The target was a DUF5655 domain-containing protein from Actinomycetota, and the sequence used may be just one domain of it. Its site spanned several strands and their neighbouring loops, with a mix of charged, aromatic and aliphatic side chains.

Target sequence: MERWVCPGCDREFERARQAHVCVPGCTVDEVFEPWPPAYREIYDRLLDGLGPVHEDAVGVGVFLKSARKFAEVRPKARSLSLALVLERPIAHPLLSRSLRFSAGRTWHFFKLTRPEDVDGELLDLTAEAYDEAS

Starting minibinder, 66 residues: NYSNEERIEIAERLTRKAIEEQGLSITDDDEPDDPKVVSKKELVSFILYLMEEIAYEGEDPLDYLQ

Backbone model:
């Protein structure tokens, strides 16, 4: 099923007239342009091997969606922040914290600085989050 | 049905409630080292996430406030 394009912000959503904060979208290239090239390489490695991903880019970062958001990527001054949405507790050397919401929603935050930080375990966790959001 | 402004308010209340219940505090530091501290940018991310999650599921967002 094709996504609905909001006429106000040009961002895409799964349902016609889906409620959202109507803020201007941009391209993934624009998100990463002012940041070190390593951040874009990290981003590209995270997506490598996933099925189709809706890359919903806005000024501060990229919301990554399968059917729903499973991750968020934000460039920051010292690191690229990755947040994964997974119901279960996880462990990883680069996990900085987790924040649990009601209804089994947990966000797991990682601070990534180098392309080598995207290891097989992180890719497996990212794929799990992708599948849970499908 | 809720307007976007109302959904933002509900999402903000849910996010702040979750932060408070977990004993966390909010800072202006974009990259805090303390796991008990949440940046304002992270807070905004949680609010935006919850807005879209609630809207996608088609649930009444007030039910999440308990």
């Amino acid at each position: 099923m094709e996504r609905w394009v909001c006429p106000g912000c040009d961002r895409e959503f799964e349902r016609a007239r889906q409620a959202h904060v109507c803020v201007p979208g941009c391209t993934v290239d624009e998100v990463f342009e002012p940041w070190p090239p390593a951040y874009r390489e990290i981003y590209d490695r995270l997506l490598d091997g996933l099925g189709p991903v809706h890359e919903d880019a806005v000024g501060v970062g990229v919301f990554l969606k399968s059917a729903r958001k499973f991750a968020e990527v934000r460039p920051k001054a010292r690191s690229l922040s990755l947040a994964l949405v997974l119901e279960r507790p996880i462990a990883h050397p680069l996990l900085s914290r987790s924040l649990r919401f009601s209804a089994g929603r947990t966000w797991h935050f990682f601070k990534l600085t180098r392309p080598e930080d995207v290891d097989g375990e992180l890719l497996d966790l990212t794929a799990e989050a992708y599948d849970e959001a499908s | 049905n809720y307007s976007n402004e109302e959904r933002i308010e509900i999402a903000e209340r849910l996010t702040r409630k979750a932060i408070e219940e977990q004993g966390l505090s909010i800072t202006d530091d974009d990259e805090p080292d303390d796991p008990k501290v949440v940046s304002k940018k992270e807070l905004v991310s949680f609010i935006l996430y919850l807005m879209e999650e609630i809207a996608y599921e088609g649930e009444d967002p007030l039910d999440y406030l308990q």

All structures and binding effects here were a prediction model's estimates, presumably reasonable but never measured. Each step altered the incumbent, the best binder up to that point.

## Step 1: p.Glu31Asp

Binder Glu31 lay in a loop, its contacts unknown because the starting design could not be docked reliably. Predicted affinity for the p.Glu31Asp variant went up, and it became the incumbent. Asp31 made a salt bridge and a backbone hydrogen bond with target Arg78. The shorter side chain may have positioned its carboxylate better against this basic loop.

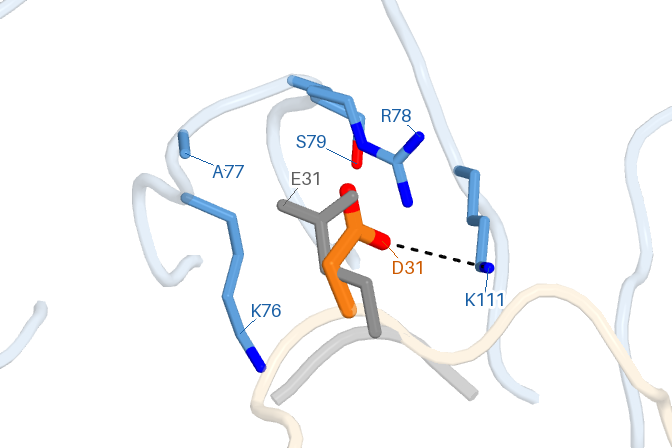
p.Glu31Asp near target Lys76, Arg78 and Lys111, with the old side chain gray, the new one orange and target residues blue. These views use one predicted model apiece and draw its polar contacts as dashes; only those that persist from model to model count as bonds in the text.

## Step 2: p.Val44Ile

Val44, in binder helix 2, had no consistent target contact. The computed verdict on p.Val44Ile was detrimental, and the change was dropped. The variant had no dependable binding mode, a loss the contacts did not explain.

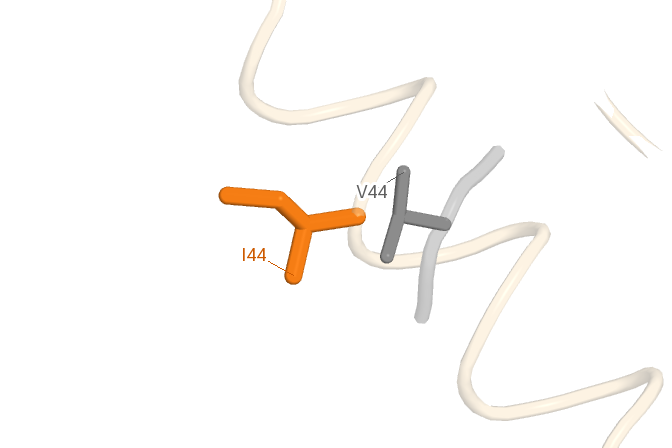
p.Val44Ile, with no target residue near enough to draw.

## Step 3: p.Phe46Tyr

Phe46, in binder helix 2, rested against target Trp107 and Phe109. The takeaway for p.Phe46Tyr was that predicted binding deteriorated, so Phe46 stayed. Tyrosine kept both partners and added target Leu99, but binder Glu57 lost its salt bridges to target Arg68 and Arg105. Accommodating the hydroxyl may have disturbed contacts farther along the helix.

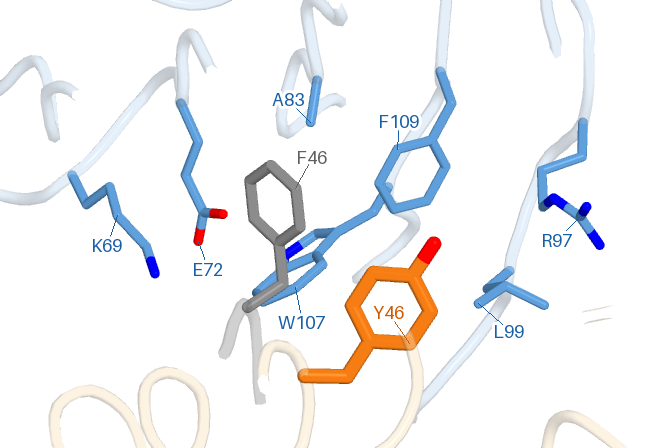
p.Phe46Tyr beside target Leu99, Trp107 and Phe109.

## Step 4: p.Val38Pro, p.Phe46Trp, p.Glu52Asp, p.Tyr56Asp

Binder loop residue Val38 grazed target Arg97, and Phe46 met target Trp107 and Phe109. In helix 2, Glu52 touched target Phe13 and His20 and paired with Lys65, while Tyr56 lay against target Glu14, Arg15 and Arg68. In this binder, the four changes reduced modelled binding and were discarded. Docking became uncertain, perhaps from shortening an acid and removing a ring, though no single change could be blamed.

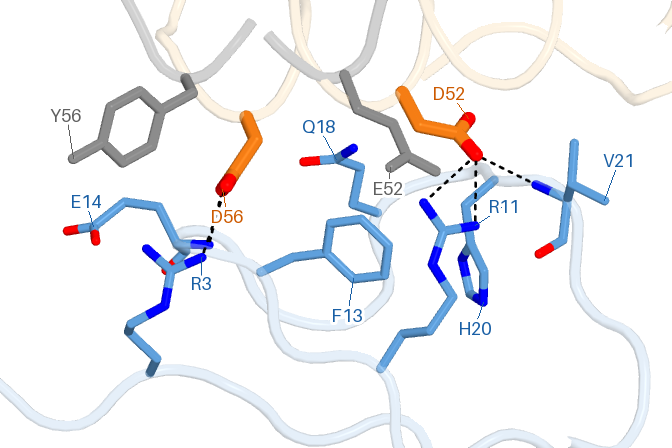
p.Glu52Asp and p.Tyr56Asp near target Phe13, Glu14 and His20.

## Step 5: p.Asp31Glu, p.Pro32Asp

In the binder loop, Asp31 held target Arg78 and Pro32 brushed target Lys111. With both changes present, the predicted grip stayed about the same, and the incumbent stood. Glu31 hydrogen-bonded to the backbone of target Ala77, Asp32 grazed target Lys76, and binder Asp33 gained a backbone hydrogen bond to Lys111. These contacts may have offset the lost salt bridge.

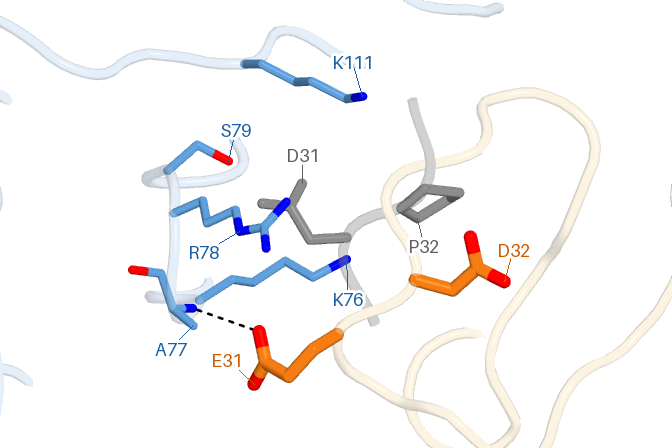
p.Asp31Glu and p.Pro32Asp near target Lys76, Ala77, Arg78 and Lys111.

## Step 6: p.Tyr49Leu

Tyr49, in binder helix 2, leaned on target Lys69. Predicted affinity for the p.Tyr49Leu variant went down, and tyrosine was retained. No convincing complex emerged, suggesting that leucine could not replace a flat ring against the lysine's aliphatic stem.

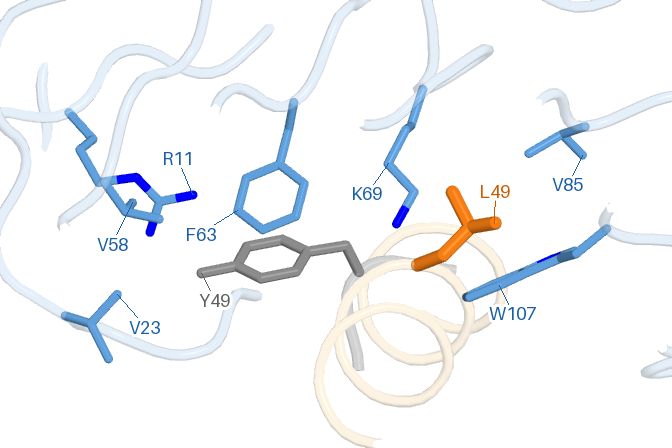
p.Tyr49Leu overlaid on the incumbent's pose, near target Phe63, Lys69 and Trp107.

## Step 7: p.Tyr49Val

Binder Tyr49, still against target Lys69, was next changed to valine. The modelled verdict was detrimental, leaving the incumbent in place. Placement was again unreliable; valine's short reach and low helix propensity were both plausible causes.

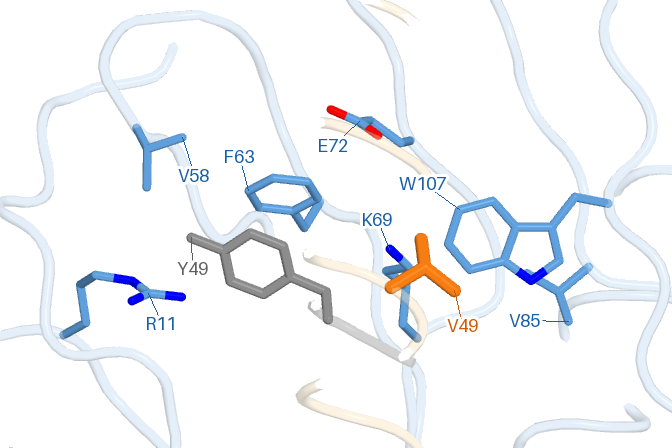
p.Tyr49Val overlaid on the incumbent's pose, near target Phe63, Lys69 and Glu72.

## Step 8: p.Gln22His, p.Phe46Leu, p.Tyr49Arg, p.Glu57Tyr

Gln22, in binder helix 1, contacted target Leu99 and Arg100. In helix 2, Phe46 met target Trp107 and Phe109, Tyr49 met target Lys69, and Glu57 paired with target Arg68 and Arg105. The takeaway was that computed binding deteriorated, and none of the four was kept. The binder had no clear placement. Losing an acid and adding arginine near basic residues probably hurt, but the effects were not separated.

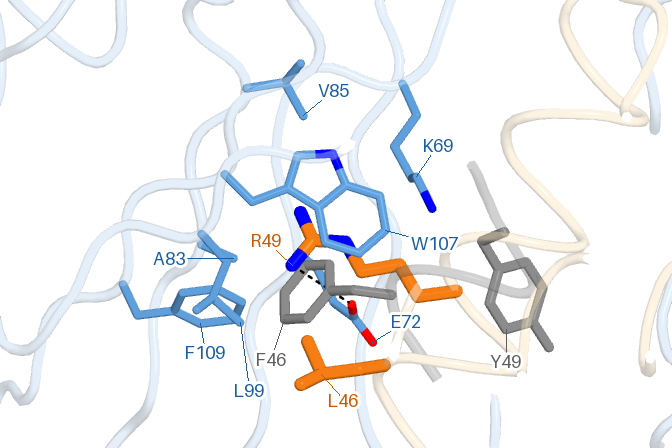
p.Tyr49Arg and p.Phe46Leu near target Lys69, Trp107 and Phe109.

## Step 9: p.Leu14Pro

Leu14, in binder helix 1, had no lasting target contact. In this binder, p.Leu14Pro reduced predicted binding and was set aside. Proline found no steady partner either. Some contacts appeared elsewhere, but binder Leu50 and Tyr56 lost their packing against target Phe101 and Arg15, respectively. Proline may have distorted the helix and shifted the binding face.

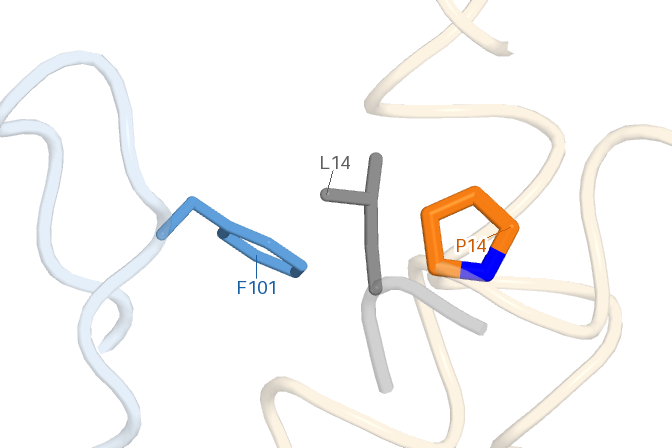
p.Leu14Pro with target Phe101.

## Step 10: p.Glu52Arg

Binder Glu52 touched target Phe13 and His20 and formed a salt bridge with Lys65. With p.Glu52Arg present, the modelled hold was roughly unchanged, so glutamate stayed. Arginine paired with target Glu14 and touched target Gln18 and Arg68. Its new salt bridge may have balanced both the lost one and repulsion from Arg68.

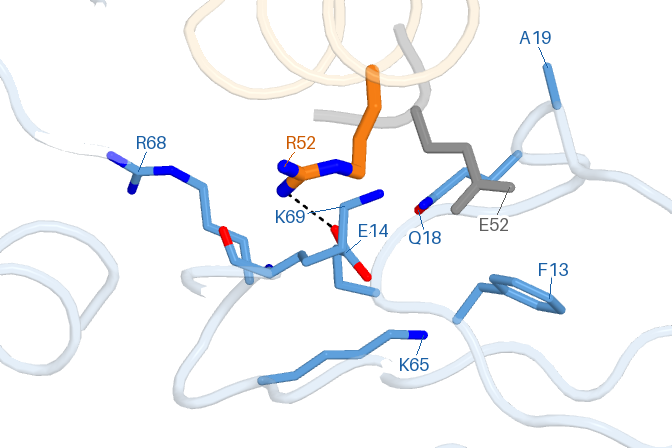
p.Glu52Arg among target Glu14, Gln18, Lys65 and Arg68.

## Step 11: p.Ala18Phe

Ala18, in binder helix 1, only just reached target Leu99 and Arg100. Predicted affinity for the p.Ala18Phe variant went up, making it the incumbent. The ring settled against target Leu99 and Phe101, probably burying hydrophobic surface that alanine left open. Binder Tyr49 also gained a hydrogen bond to target Trp107, although Glu57 lost its bridge to target Arg105.

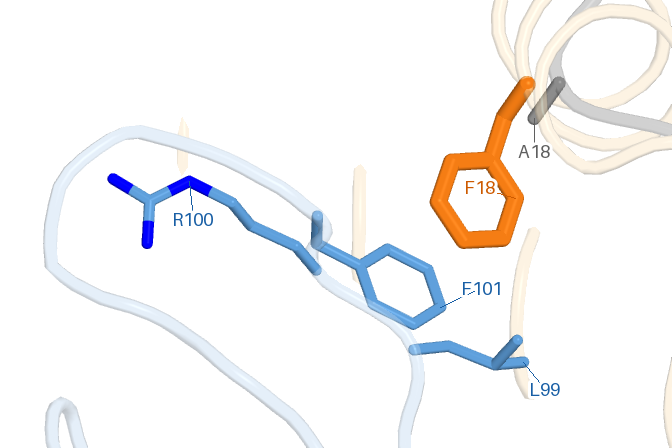
p.Ala18Phe near target Leu99, Arg100 and Phe101, with the previous binder overlaid on the new pose.

## Step 12: p.Asn4Asp, p.Ser45Thr, p.Ile47Phe, p.Tyr49Phe

Asn4, in binder helix 1, hydrogen-bonded to the backbone of target Cys22. In helix 2, Ser45 hydrogen-bonded to target Glu72, Ile47 had no steady partner, and Tyr49 contacted target Lys69, Phe101 and Trp107. The computed verdict was beneficial, and all four changes were carried forward.

Asp4 lost contact, Thr45 kept the hydrogen bond and added target Val60, and Phe47 reached target Val21. Phe49 sat among target Phe63, Lys69 and Trp107. Broader nonpolar packing was the likely gain, though the credit belonged to the group.

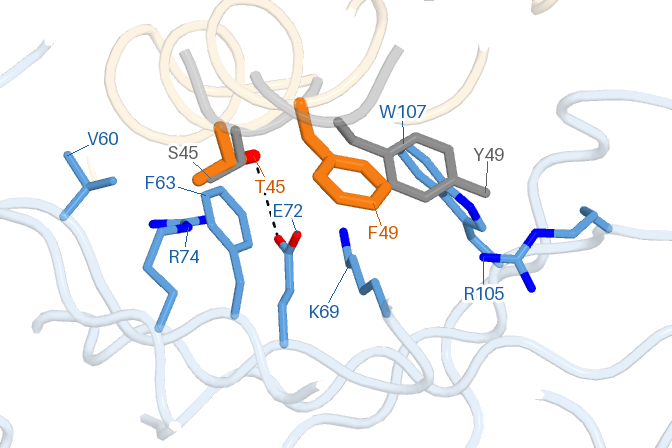
p.Tyr49Phe and p.Ser45Thr near target Val60, Phe63, Lys69, Glu72 and Trp107.

## Step 13: p.Phe18Lys, p.Asp31Tyr

Binder Phe18 now touched target Leu99, Phe101 and Trp107, while Asp31 paired with target Lys76 and hydrogen-bonded to Arg78. The takeaway for this pair was that predicted binding deteriorated sharply, and both were rejected. No reliable complex remained, plausibly because a hydrophobic anchor and an acidic one were removed together.

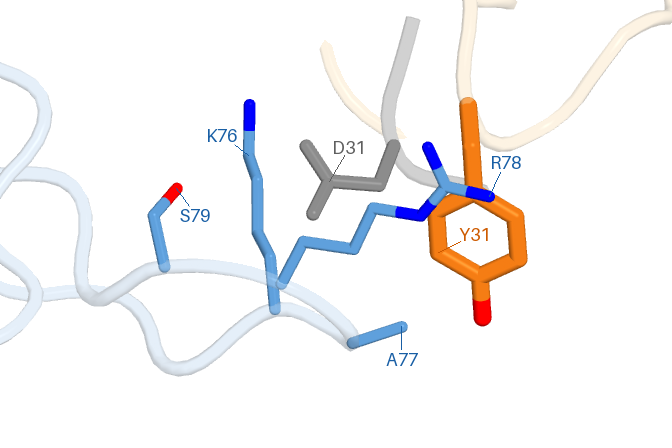
p.Asp31Tyr beside target Lys76, Ala77, Arg78 and Ser79.

## Step 14: p.Phe18Arg

Binder Phe18, on the same hydrophobic patch, was then changed alone. In this binder, p.Phe18Arg greatly reduced modelled binding, so the ring stayed. Arginine hydrogen-bonded to the backbone of target Phe101 but did not reproduce the ring's packing. That bond was apparently poor compensation for placing a charge on a nonpolar surface.

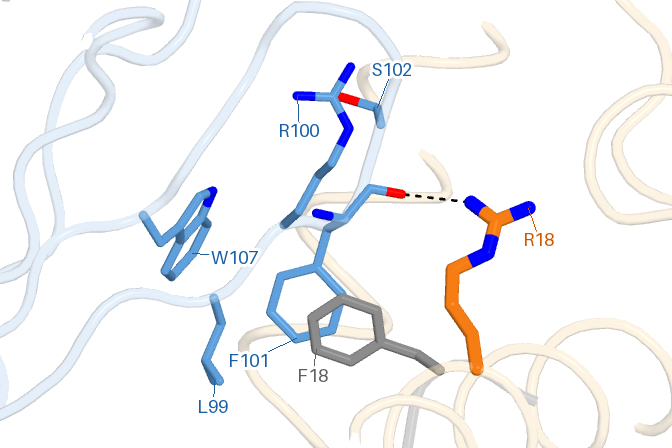
p.Phe18Arg near target Leu99, Phe101 and Trp107.

## Step 15: p.Pro35Val

Pro35, in the binder loop, made a backbone hydrogen bond to target Arg97. With p.Pro35Val present, the predicted hold loosened markedly, and proline was kept. Valine preserved the bond, but binder Asp33 lost its salt bridge to target Lys111, and Glu42 its packing against target Arg74. Proline's rigidity may have organized the loop in a way that new contacts elsewhere could not replace.

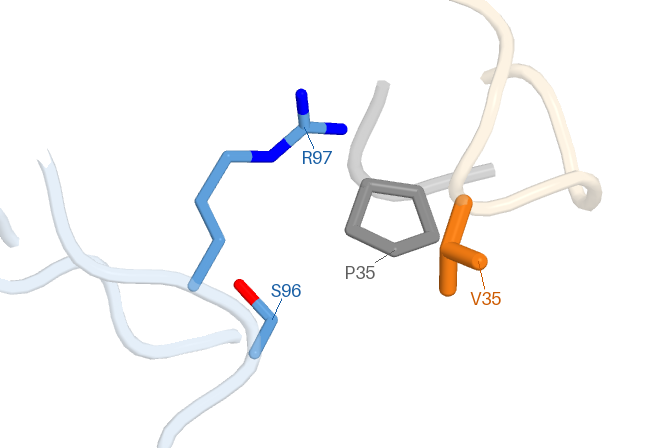
p.Pro35Val beside target Ser96 and Arg97.

## Step 16: p.Gln22Phe, p.Phe47Arg, p.Glu52Asp, p.Tyr56Lys

Binder Gln22 contacted target Leu99 and Arg100, and Phe47 touched target Val21. Glu52 paired with target Arg11 and Lys65, while Tyr56 lay against target Glu14, Arg15 and Arg68. Predicted affinity for the combined variant fell steeply, and the incumbent stood. Docking was unresolved. Adding positive charges near a basic site was a plausible cause, though no change was isolated.

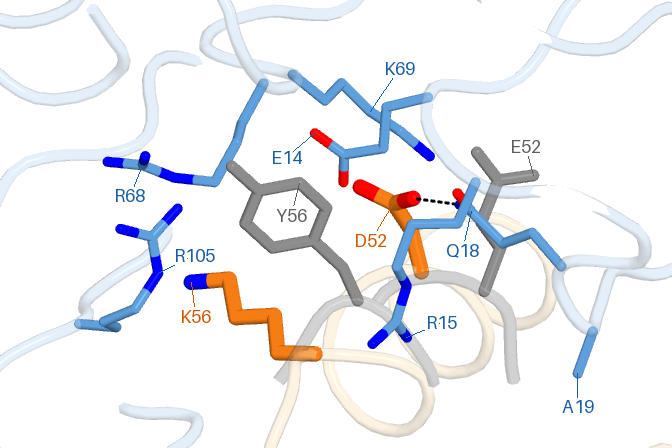
p.Glu52Asp and p.Tyr56Lys near target Glu14, Arg15 and Arg68.

## Step 17: p.Phe49Glu

Binder Phe49 nestled among target Phe63, Lys69 and Trp107. The computed verdict on p.Phe49Glu was strongly detrimental, and it was dropped. The variant could not be placed with confidence. As with leucine and valine, the missing ring probably mattered, and the nearby lysine did not rescue an acid.

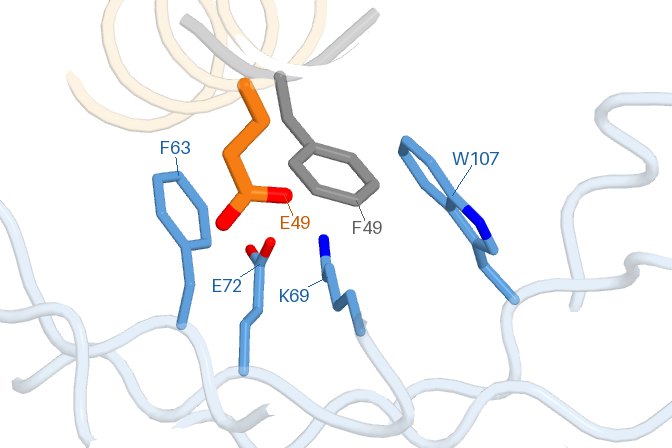
p.Phe49Glu overlaid on the incumbent's pose, near target Phe63, Lys69, Glu72 and Trp107.

## Step 18: p.Leu50Phe, p.Glu57Asp

In binder helix 2, Leu50 touched target Phe101 and Trp107, and Glu57 paired with target Arg68. The takeaway for this pair was that predicted binding improved greatly, and both entered the incumbent.

Phe50 kept leucine's partners and added target Arg105, while Asp57 bridged both Arg68 and Arg105. The binder shifted, bringing its Asp29 to target Arg78 and its Asp31 to target Ser79, as its Gln22 released target Leu99 and Arg100. Engaging Arg105 with both a ring and an acid may have helped, but neither change was tested alone.

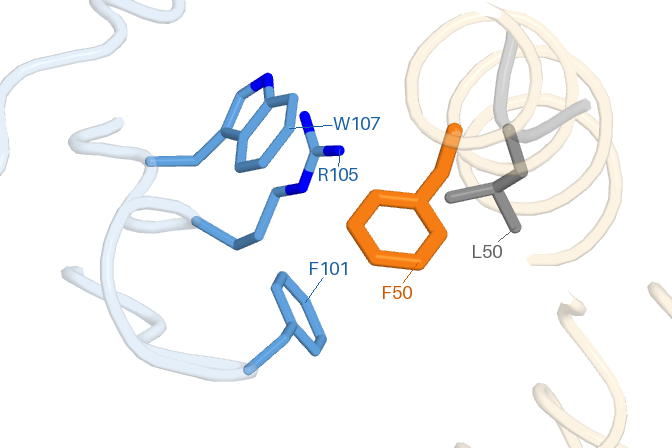
p.Leu50Phe against target Phe101, Arg105 and Trp107.

## Step 19: p.Glu52Lys

Binder Glu52 now paired with target Arg11, touched His20 and hydrogen-bonded to the Val21 backbone, while lying close to target Asp56. In this binder, p.Glu52Lys severely reduced predicted binding and was rejected. No trustworthy pose remained, possibly because lysine repelled Arg11. Arginine had been tolerated here, but in an earlier pose where it could reach target Glu14.

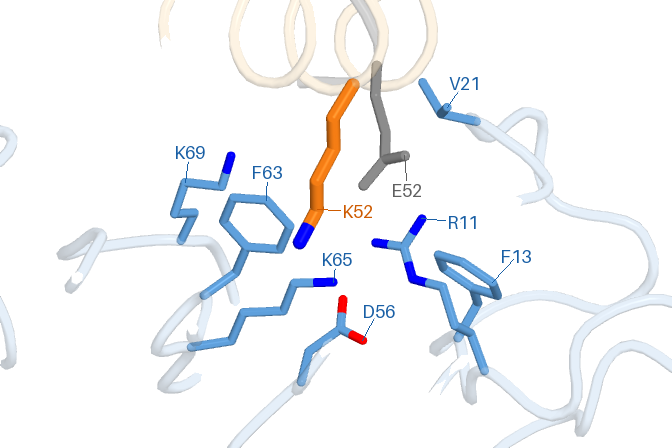
p.Glu52Lys overlaid on the incumbent's pose, near target Arg11, Val21, Asp56 and Lys65.

## Final design

The best design was the incumbent from step 18, carrying p.Asn4Asp, p.Ala18Phe, p.Glu31Asp, p.Ser45Thr, p.Ile47Phe, p.Tyr49Phe, p.Leu50Phe and p.Glu57Asp. It was predicted to bind far better than the start, with a confidently modelled interface.

Final sequence: NYSDEERIEIAERLTRKFIEEQGLSITDDDDPDDPKVVSKKELVTFFLFFMEEIAYDGEDPLDYLQ

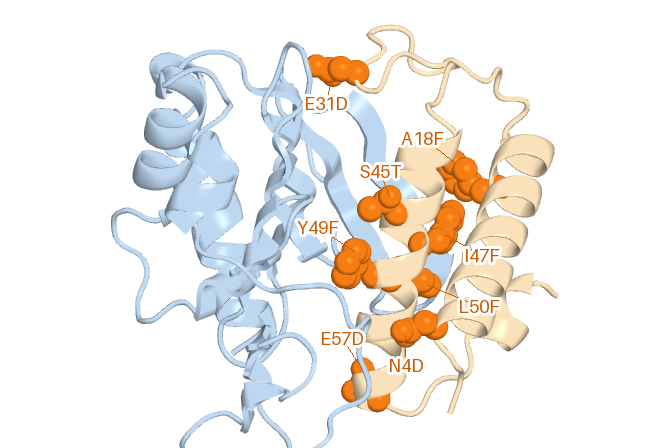
The final complex, with the target pale blue, the binder pale orange and side chains that differ from the start as orange spheres.

The predictions favored an aromatic face on binder helix 2. Phe46, Phe47 and Phe50 together covered target Phe101, Trp107 and Phe109, while Phe49 met target Val21, Val23 and Phe63, and Tyr56 lay against target Arg15 and Arg68. From helix 1, Phe18 covered target Leu99.

Around that face, the models favored acids opposite the target's basic residues: binder Asp29 and Asp31 by Arg78 and Lys111, binder Glu42 by Arg74 and Lys76, binder Glu52 by Arg11, and binder Asp57 by Arg68 and Arg105. They also favored keeping proline at binder position 35.

The predictions argued against a nonaromatic residue at binder position 49, arginine at 18, tyrosine at 46 and, in the final pose, lysine at 52. Proline at 14 and isoleucine at 44 were also disfavored, so even positions without steady target contacts were not free to vary.